The target is Ribonuclease M5: MREKIQEVIVVEGRDDTTRLQEVYDVDTIETNGSAVSKQTIERIKRAQETRGVIILTDPDYPGDRIRAIVEEQVKGCKHAYLPRAEAKDKRGKIGVEHASPATIRRVLEALYEQRVETDMPLVTRQMVLEADLIGGPDAARRRKRLGVLLRIGEPNAKQFVKRVEALRVTIEEWERALAQLEEENH

The starting design is a 66-residue minibinder: SLEPEFLIDVYDQLTGGEDDASDEEKAEYIRTASAGELLELFAKLSPEDQEFLIEIIERYLRRVAQ

The predicted pose of the binder on its target:
Amino acid sequence: MREKIQEVIVVEGRDDTTRLQEVYDVDTIETNGSAVSKQTIERIKRAQETRGVIILTDPDYPGDRIRAIVEEQVKGCKHAYLPRAEAKDKRGKIGVEHASPATIRRVLEALYEQRVETDMPLVTRQMVLEADLIGGPDAARRRKRLGVLLRIGEPNAKQFVKRVEALRVTIEEWERALAQLEEENH
Amino acid sequence: SLEPEFLIDVYDQLTGGEDDASDEEKAEYIRTASAGELLELFAKLSPEDQEFLIEIIERYLRRVAQ
């Protein structure tokens, strides 16, 4: 019935695990707080070496901090980013456990549609600056919307550039996302 | 005076953006920091990140001069 995921998914808590297991046959590692213990990091390293790891945390500040801590210490993890609007309950509480099954499937399936290494030109940090996405009026709002369109999350100004580079966003993807953003703003 | 949104983005570039400071705290930090404090943060950046931050500042200044 449920599709099996090979990778271990790093989440923040048991409610996230429960929600994911309603959609997939999947194993998780729960960090249970922003202070990711040394023992938890070693478990994630072992999982990465054997099965691979996907990091899927709440699309909020504590969740982004957990992601950064794990990324710094465990190389090669895949990243899944939930849009904030798709991870809210009716009271506005943010969490992976509030995401619909359809949203969970879409976000995780996108990881397996990774582009084959090609000669396609990649977005540079200069292009990000030229799009007025850093330090300009409305830059934070535009970065958040582009992050959703590009499926890189909703990062701050430093992390936006880092993620665009690390996730190898192509100029074609970039131009499509910018065109959509401009269409929405008129 | 410098726009708060610019100060916030400069803060994130200087510090890496991995803290839980509020937007107001970030802007106020940059607005009130001594030259020595800012230089220390800047000096910790890679040459590429230093160059990029300078370009961010220069682009902002050209925009507000119009």

The site centres on a target loop containing Asp132, Ile134 and Gly135. Nearby, Leu129 and Val161 join Ile134 in a hydrophobic patch, bordered by the basic Arg125, Arg143 and Lys158. The binder meets this surface with helices 1 and 4 and the loop after helix 1. Residues numbered above 100 are the target's, and lower numbers are the binder's unless stated otherwise.

All structures and binding effects here come from computation, not experiment. Each step mutates the parent, the best design so far.

Step 1 combines Gln13→Met in helix 1 with Glu55→Arg in helix 4. Gln13 hydrogen-bonds to the Ala157 backbone and rests on Lys158, while Glu55 hydrogen-bonds to Gln126. Predicted affinity improves over the starting design, and both mutations carry forward. Met13 lies against Ala157 and Lys158, with a backbone hydrogen bond to the latter. Arg55 keeps the Gln126 bond and reaches Leu129. Added nonpolar contact probably helps, though neither mutation is tested alone.

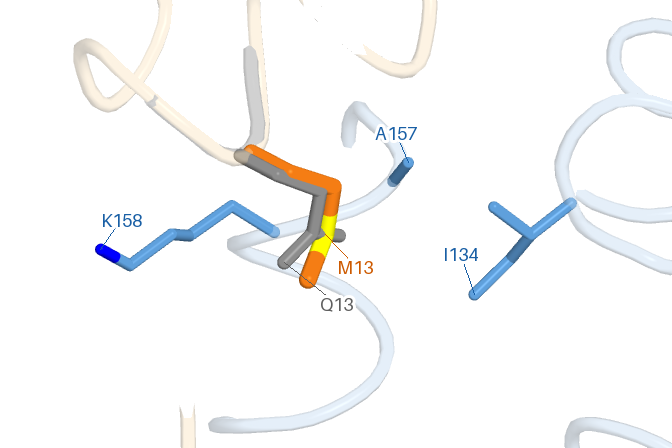
Gln13→Met beside target Ile134, Ala157 and Lys158, with the old side chain gray, the new one orange and target residues blue. Only one of the repeated predictions is pictured each time, with dashes for its possible hydrogen bonds; the description keeps to bonds found in a majority of the models.

Step 2 makes Asp12→Trp, Asp19→Tyr and Asp49→Ser. Asp12 in helix 1 touches Asn156, Asp19 in the loop grazes target Tyr61, and Asp49 in helix 4 forms salt bridges with Arg125 and Lys158. This binder is predicted to underperform the parent by far. Trp12 still touches Asn156, Tyr19 has no stable partner, and Ser49 hardly reaches Arg125. Losing both salt bridges is a plausible cause, although the other mutations may contribute.

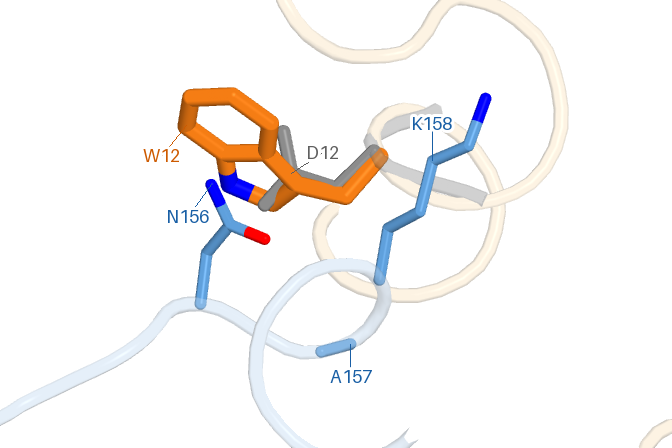
Asp12→Trp beside target Asn156, Ala157 and Lys158.

Step 3 makes Ile8→Ala in helix 1, with Ile56→Leu and Arg59→His in helix 4. Ile8 has no lasting target contact, and Ile56 sits on Ile134. Arg59 lies along Leu129, hydrogen-bonds to its backbone and pairs with Asp132. The prediction classes this mutant as affinity-reducing. Leu56 touches Leu129 and Ile134, while His59 loses the backbone bond and replaces the Asp132 salt bridge with a hydrogen bond. Short, mostly neutral histidine may substitute poorly for arginine, but its effect is not isolated.

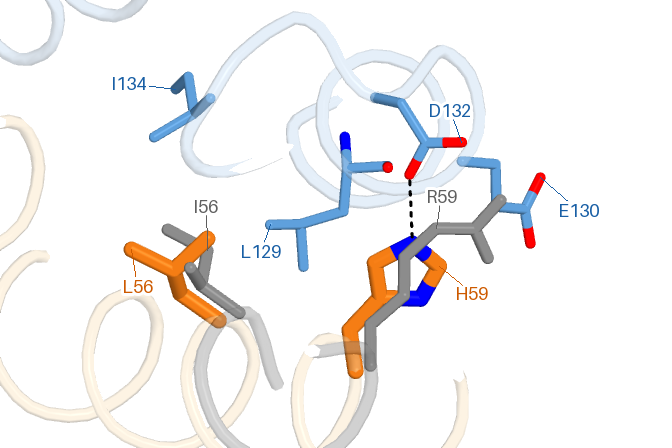
Arg59→His and Ile56→Leu near target Leu129, Glu130, Asp132 and Ile134.

Step 4 is Asp9→Asn in helix 1. Asp9 nestles against Ile134, Gly135 and Ala157, hydrogen-bonding to the Gly135 backbone and forming a salt bridge with Arg143. Computed affinity is greatly diminished versus the parent. Asn9 still touches Ile134 and Ala157 but loses both polar interactions. Because the two side chains are nearly the same size, the charged carboxylate appears to be what matters.

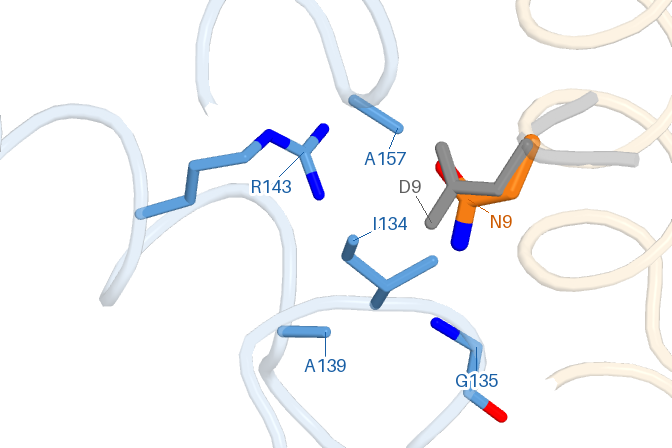
Asp9→Asn among target Ile134, Gly135, Arg143 and Ala157.

Step 5 tries Asp9→Phe, replacing the same partner of Gly135 and Arg143. The binder is expected to fall far short of the parent. No reliable bound arrangement emerges, so new contacts cannot be assigned. The ring cannot supply either polar interaction and may also crowd the target loop.

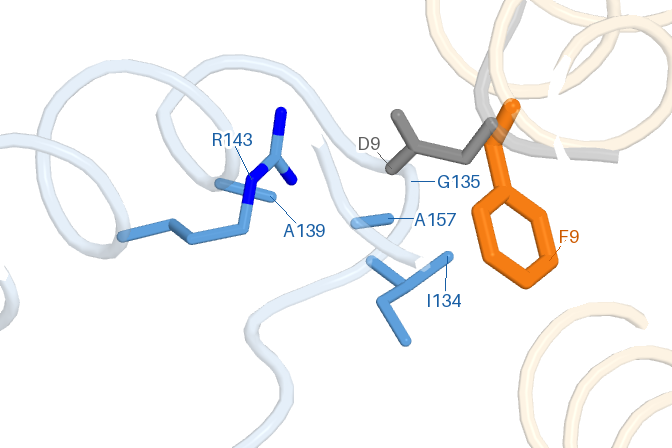
Asp9→Phe with target Gly135, Ala139 and Arg143.

Step 6 combines Phe6→Ser, Asp12→Tyr and Arg59→Met. Phe6 in helix 1 covers Gly135, Asp12 touches Asn156, and Arg59 engages Leu129 and Asp132. The mutant is modelled as strongly affinity-reducing. Ser6 hydrogen-bonds to the Gly136 backbone, Tyr12 stays on Asn156, and Met59 keeps only the packing against Leu129. Losing the ring at 6 and the polar bonds at 59 could both be costly.

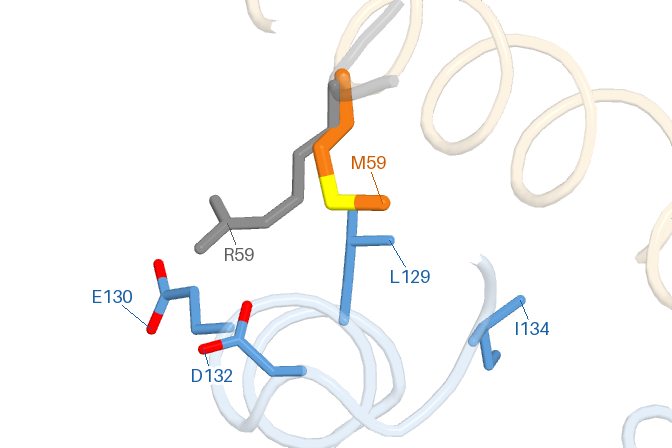
Arg59→Met near target Leu129, Glu130 and Asp132.

Step 7 is Glu18→Ile, at a loop position that brushes target Tyr61, Ala68 and Gln159. Predicted affinity is about the same, and the parent stays. Ile18 touches target Ala68, and its backbone hydrogen-bonds to target Tyr61, while the Met13 backbone bond to Lys158 disappears. These peripheral changes seem either to cancel or to count for little.

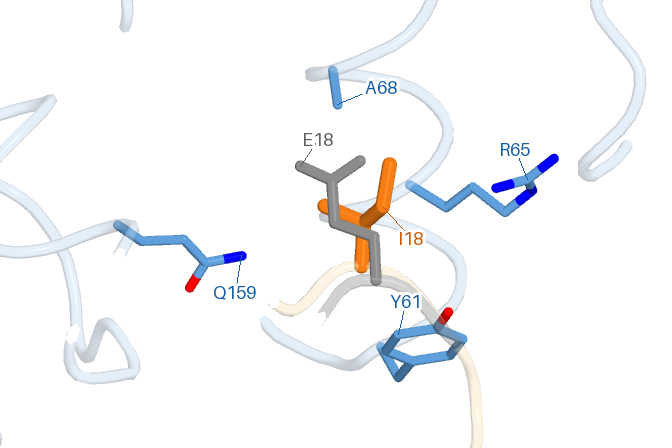
Glu18→Ile with target Tyr61, Arg65, Ala68 and Gln159.

Step 8 makes Phe6→Asn alone, exchanging the ring over Gly135 for a small amide. In the model, the binder underperforms the parent by a wide margin. Asn6 still touches Gly135, and Arg63 gains a salt bridge to Asp132, but Asp49 loses Lys158. Glycine leaves its backbone exposed, and a broad ring probably covers it better than a polar group does.

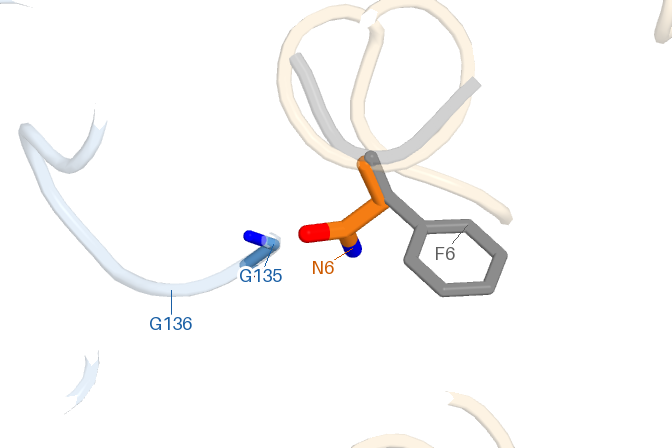
Phe6→Asn beside target Gly135 and Gly136.

Step 9 puts a longer amide at the same Gly135 contact, Phe6→Gln. Its computed classification is strongly affinity-reducing. Gln6 touches Gly135 and hydrogen-bonds to its backbone, and binder Tyr60 gains contacts with that loop. However, Asp9 no longer packs against Gly135, and Asp49 again loses Lys158. Extra hydrogen bonds apparently cannot replace the ring, which may help seat both helices.

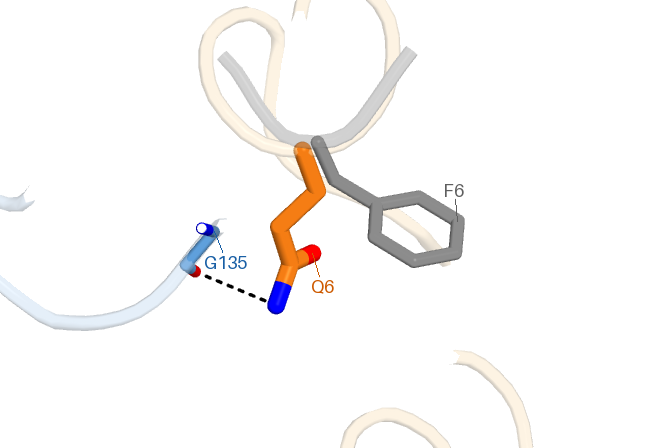
Phe6→Gln beside target Gly135.

Step 10 makes Asp9→Leu, Asp19→Phe and Arg55→Ser. In the parent, Asp9 holds Gly135 and Arg143, Asp19 grazes target Tyr61, and Arg55 meets Gln126 and Leu129. Predicted affinity drops far below the parent's. The binder cannot be placed with confidence. Removing the Asp9 carboxylate could be enough to explain this, given the single mutations there.

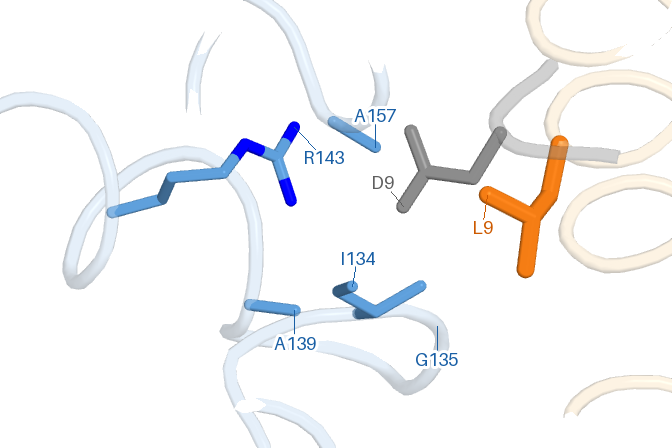
Asp9→Leu with target Ile134, Gly135 and Arg143.

Step 11 pairs Asp9→Ile with Ile56→Ser. Both original residues touch Ile134, and Asp9 also bonds to Gly135 and Arg143. The binder is predicted to perform far worse than the parent. Again there is no dependable model of the complex. The carboxylate is gone, and serine presumably offers Ile134 less hydrophobic surface.

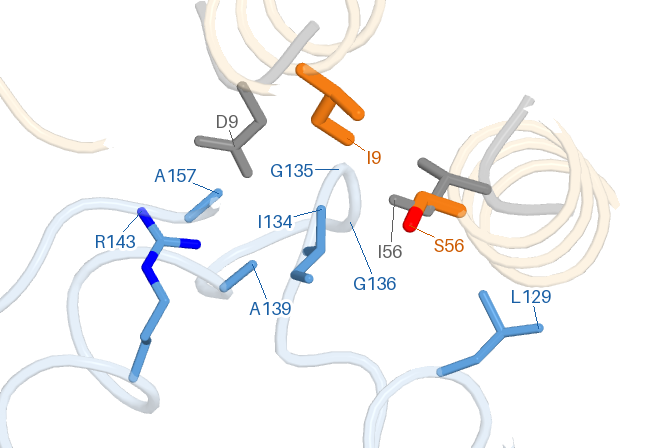
Asp9→Ile and Ile56→Ser with target Leu129, Ile134, Gly135 and Arg143.

Step 12 makes Ile56→Ala and Arg59→Glu, changing the helix 4 residues that meet Ile134, Leu129 and Asp132. The pair is computed to be affinity-reducing. Ala56 only skims Leu129 and Ile134, and Glu59 puts a negative charge close to Asp132. Thinner packing and charge repulsion are both likely contributors.

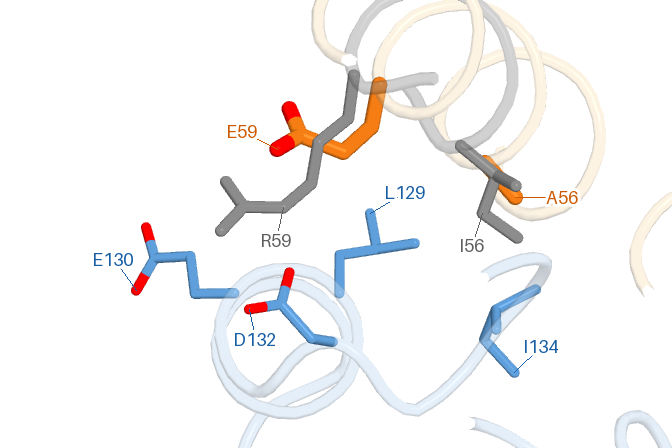
Arg59→Glu and Ile56→Ala near target Leu129, Asp132 and Ile134.

Step 13 is Tyr29→Phe in helix 2, where the tyrosine makes no consistent target contact. Modelled affinity is essentially retained, and the mutation is not adopted. Phe29 also stays off the target, which suggests that the hydroxyl has little role at the interface.

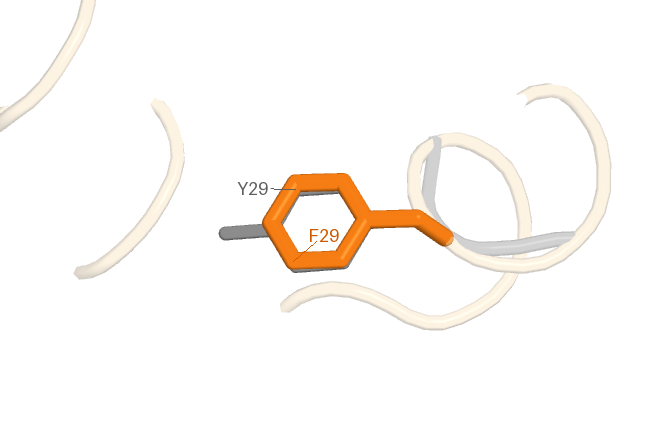
Tyr29→Phe, with no target residue near enough to draw.

Step 14 is Glu5→Gln in helix 1. In the parent, Glu5 has only glancing contact with Gly136. The binder is predicted to outperform the parent and takes its place. Gln5 settles against Gly136, although Phe52 loses contact with Val128 and Arg55 with Leu129. A neutral amide may be easier than a carboxylate to draw out of water and onto this loop.

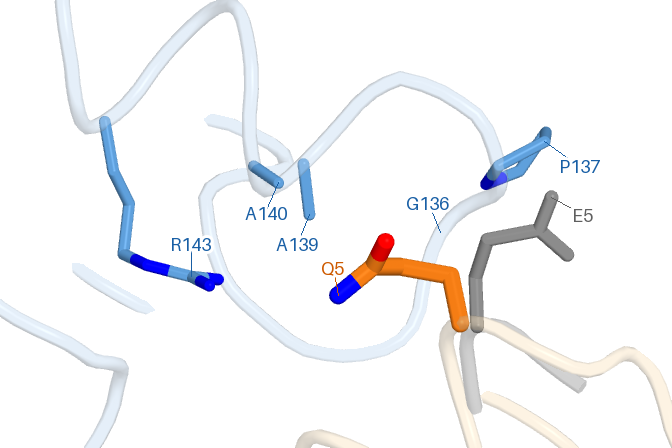
Glu5→Gln beside target Gly136, Pro137 and Ala139.

Step 15 makes Glu18→Leu, Tyr29→Arg and Arg55→Met. Glu18 grazes target Ala68, Tyr29 has no regular target partner, and Arg55 hydrogen-bonds to Gln126. The prediction classes the mutant as affinity-enhancing, and all three mutations are kept. Met55 packs against Gln126 and Leu129, Leu18 just brushes Gln159, and Arg29 remains off the interface. The loop's backbone bonds rearrange, linking Gly16 to Gln159 and Gly17 to Asn156. Better cover of Leu129 may explain the gain, but no single mutation can be credited.

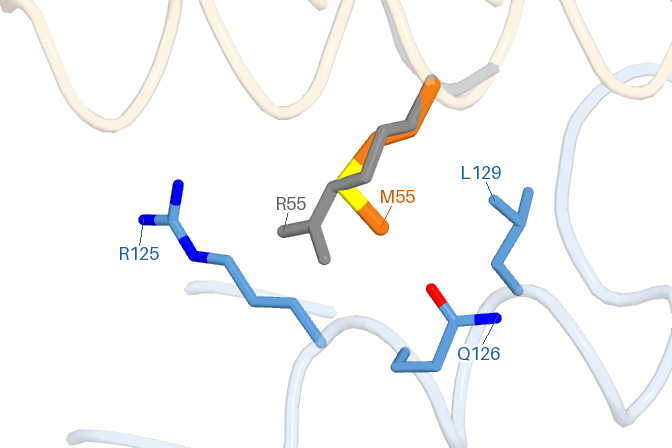
Arg55→Met beside target Arg125, Gln126 and Leu129.

The best design overall carries Glu5→Gln, Gln13→Met, Glu18→Leu, Tyr29→Arg and Glu55→Met, and is predicted to bind far better than the start. Its sequence is: SLEPQFLIDVYDMLTGGLDDASDEEKAERIRTASAGELLELFAKLSPEDQEFLIMIIERYLRRVAQ

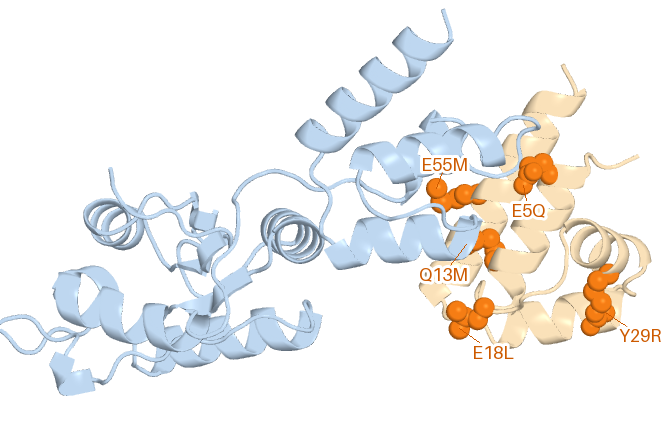
The final complex, with the target pale blue, the binder pale orange and side chains that differ from the start as orange spheres.

Against this target, the predictions favor a helix 1 with aspartate at 9, engaging Gly135 and Arg143, and phenylalanine at 6, covering Gly135. Single mutations support both, as well as glutamine over glutamate at 5.

Evidence from combined mutations is less direct. It favors aspartate at 49 for Arg125 and Lys158, arginine at 59 for Asp132, isoleucine at 56 for Ile134, and flexible, nonpolar methionines at 13 and 55. Phe52 sits on the hydrophobic patch but is never varied, while positions 18 and 29 appear tolerant. The changes to avoid, on these predictions, are uncharged residues at 9, polar residues in place of the ring at 6 and, more tentatively, small residues at 56 or an acid facing Asp132.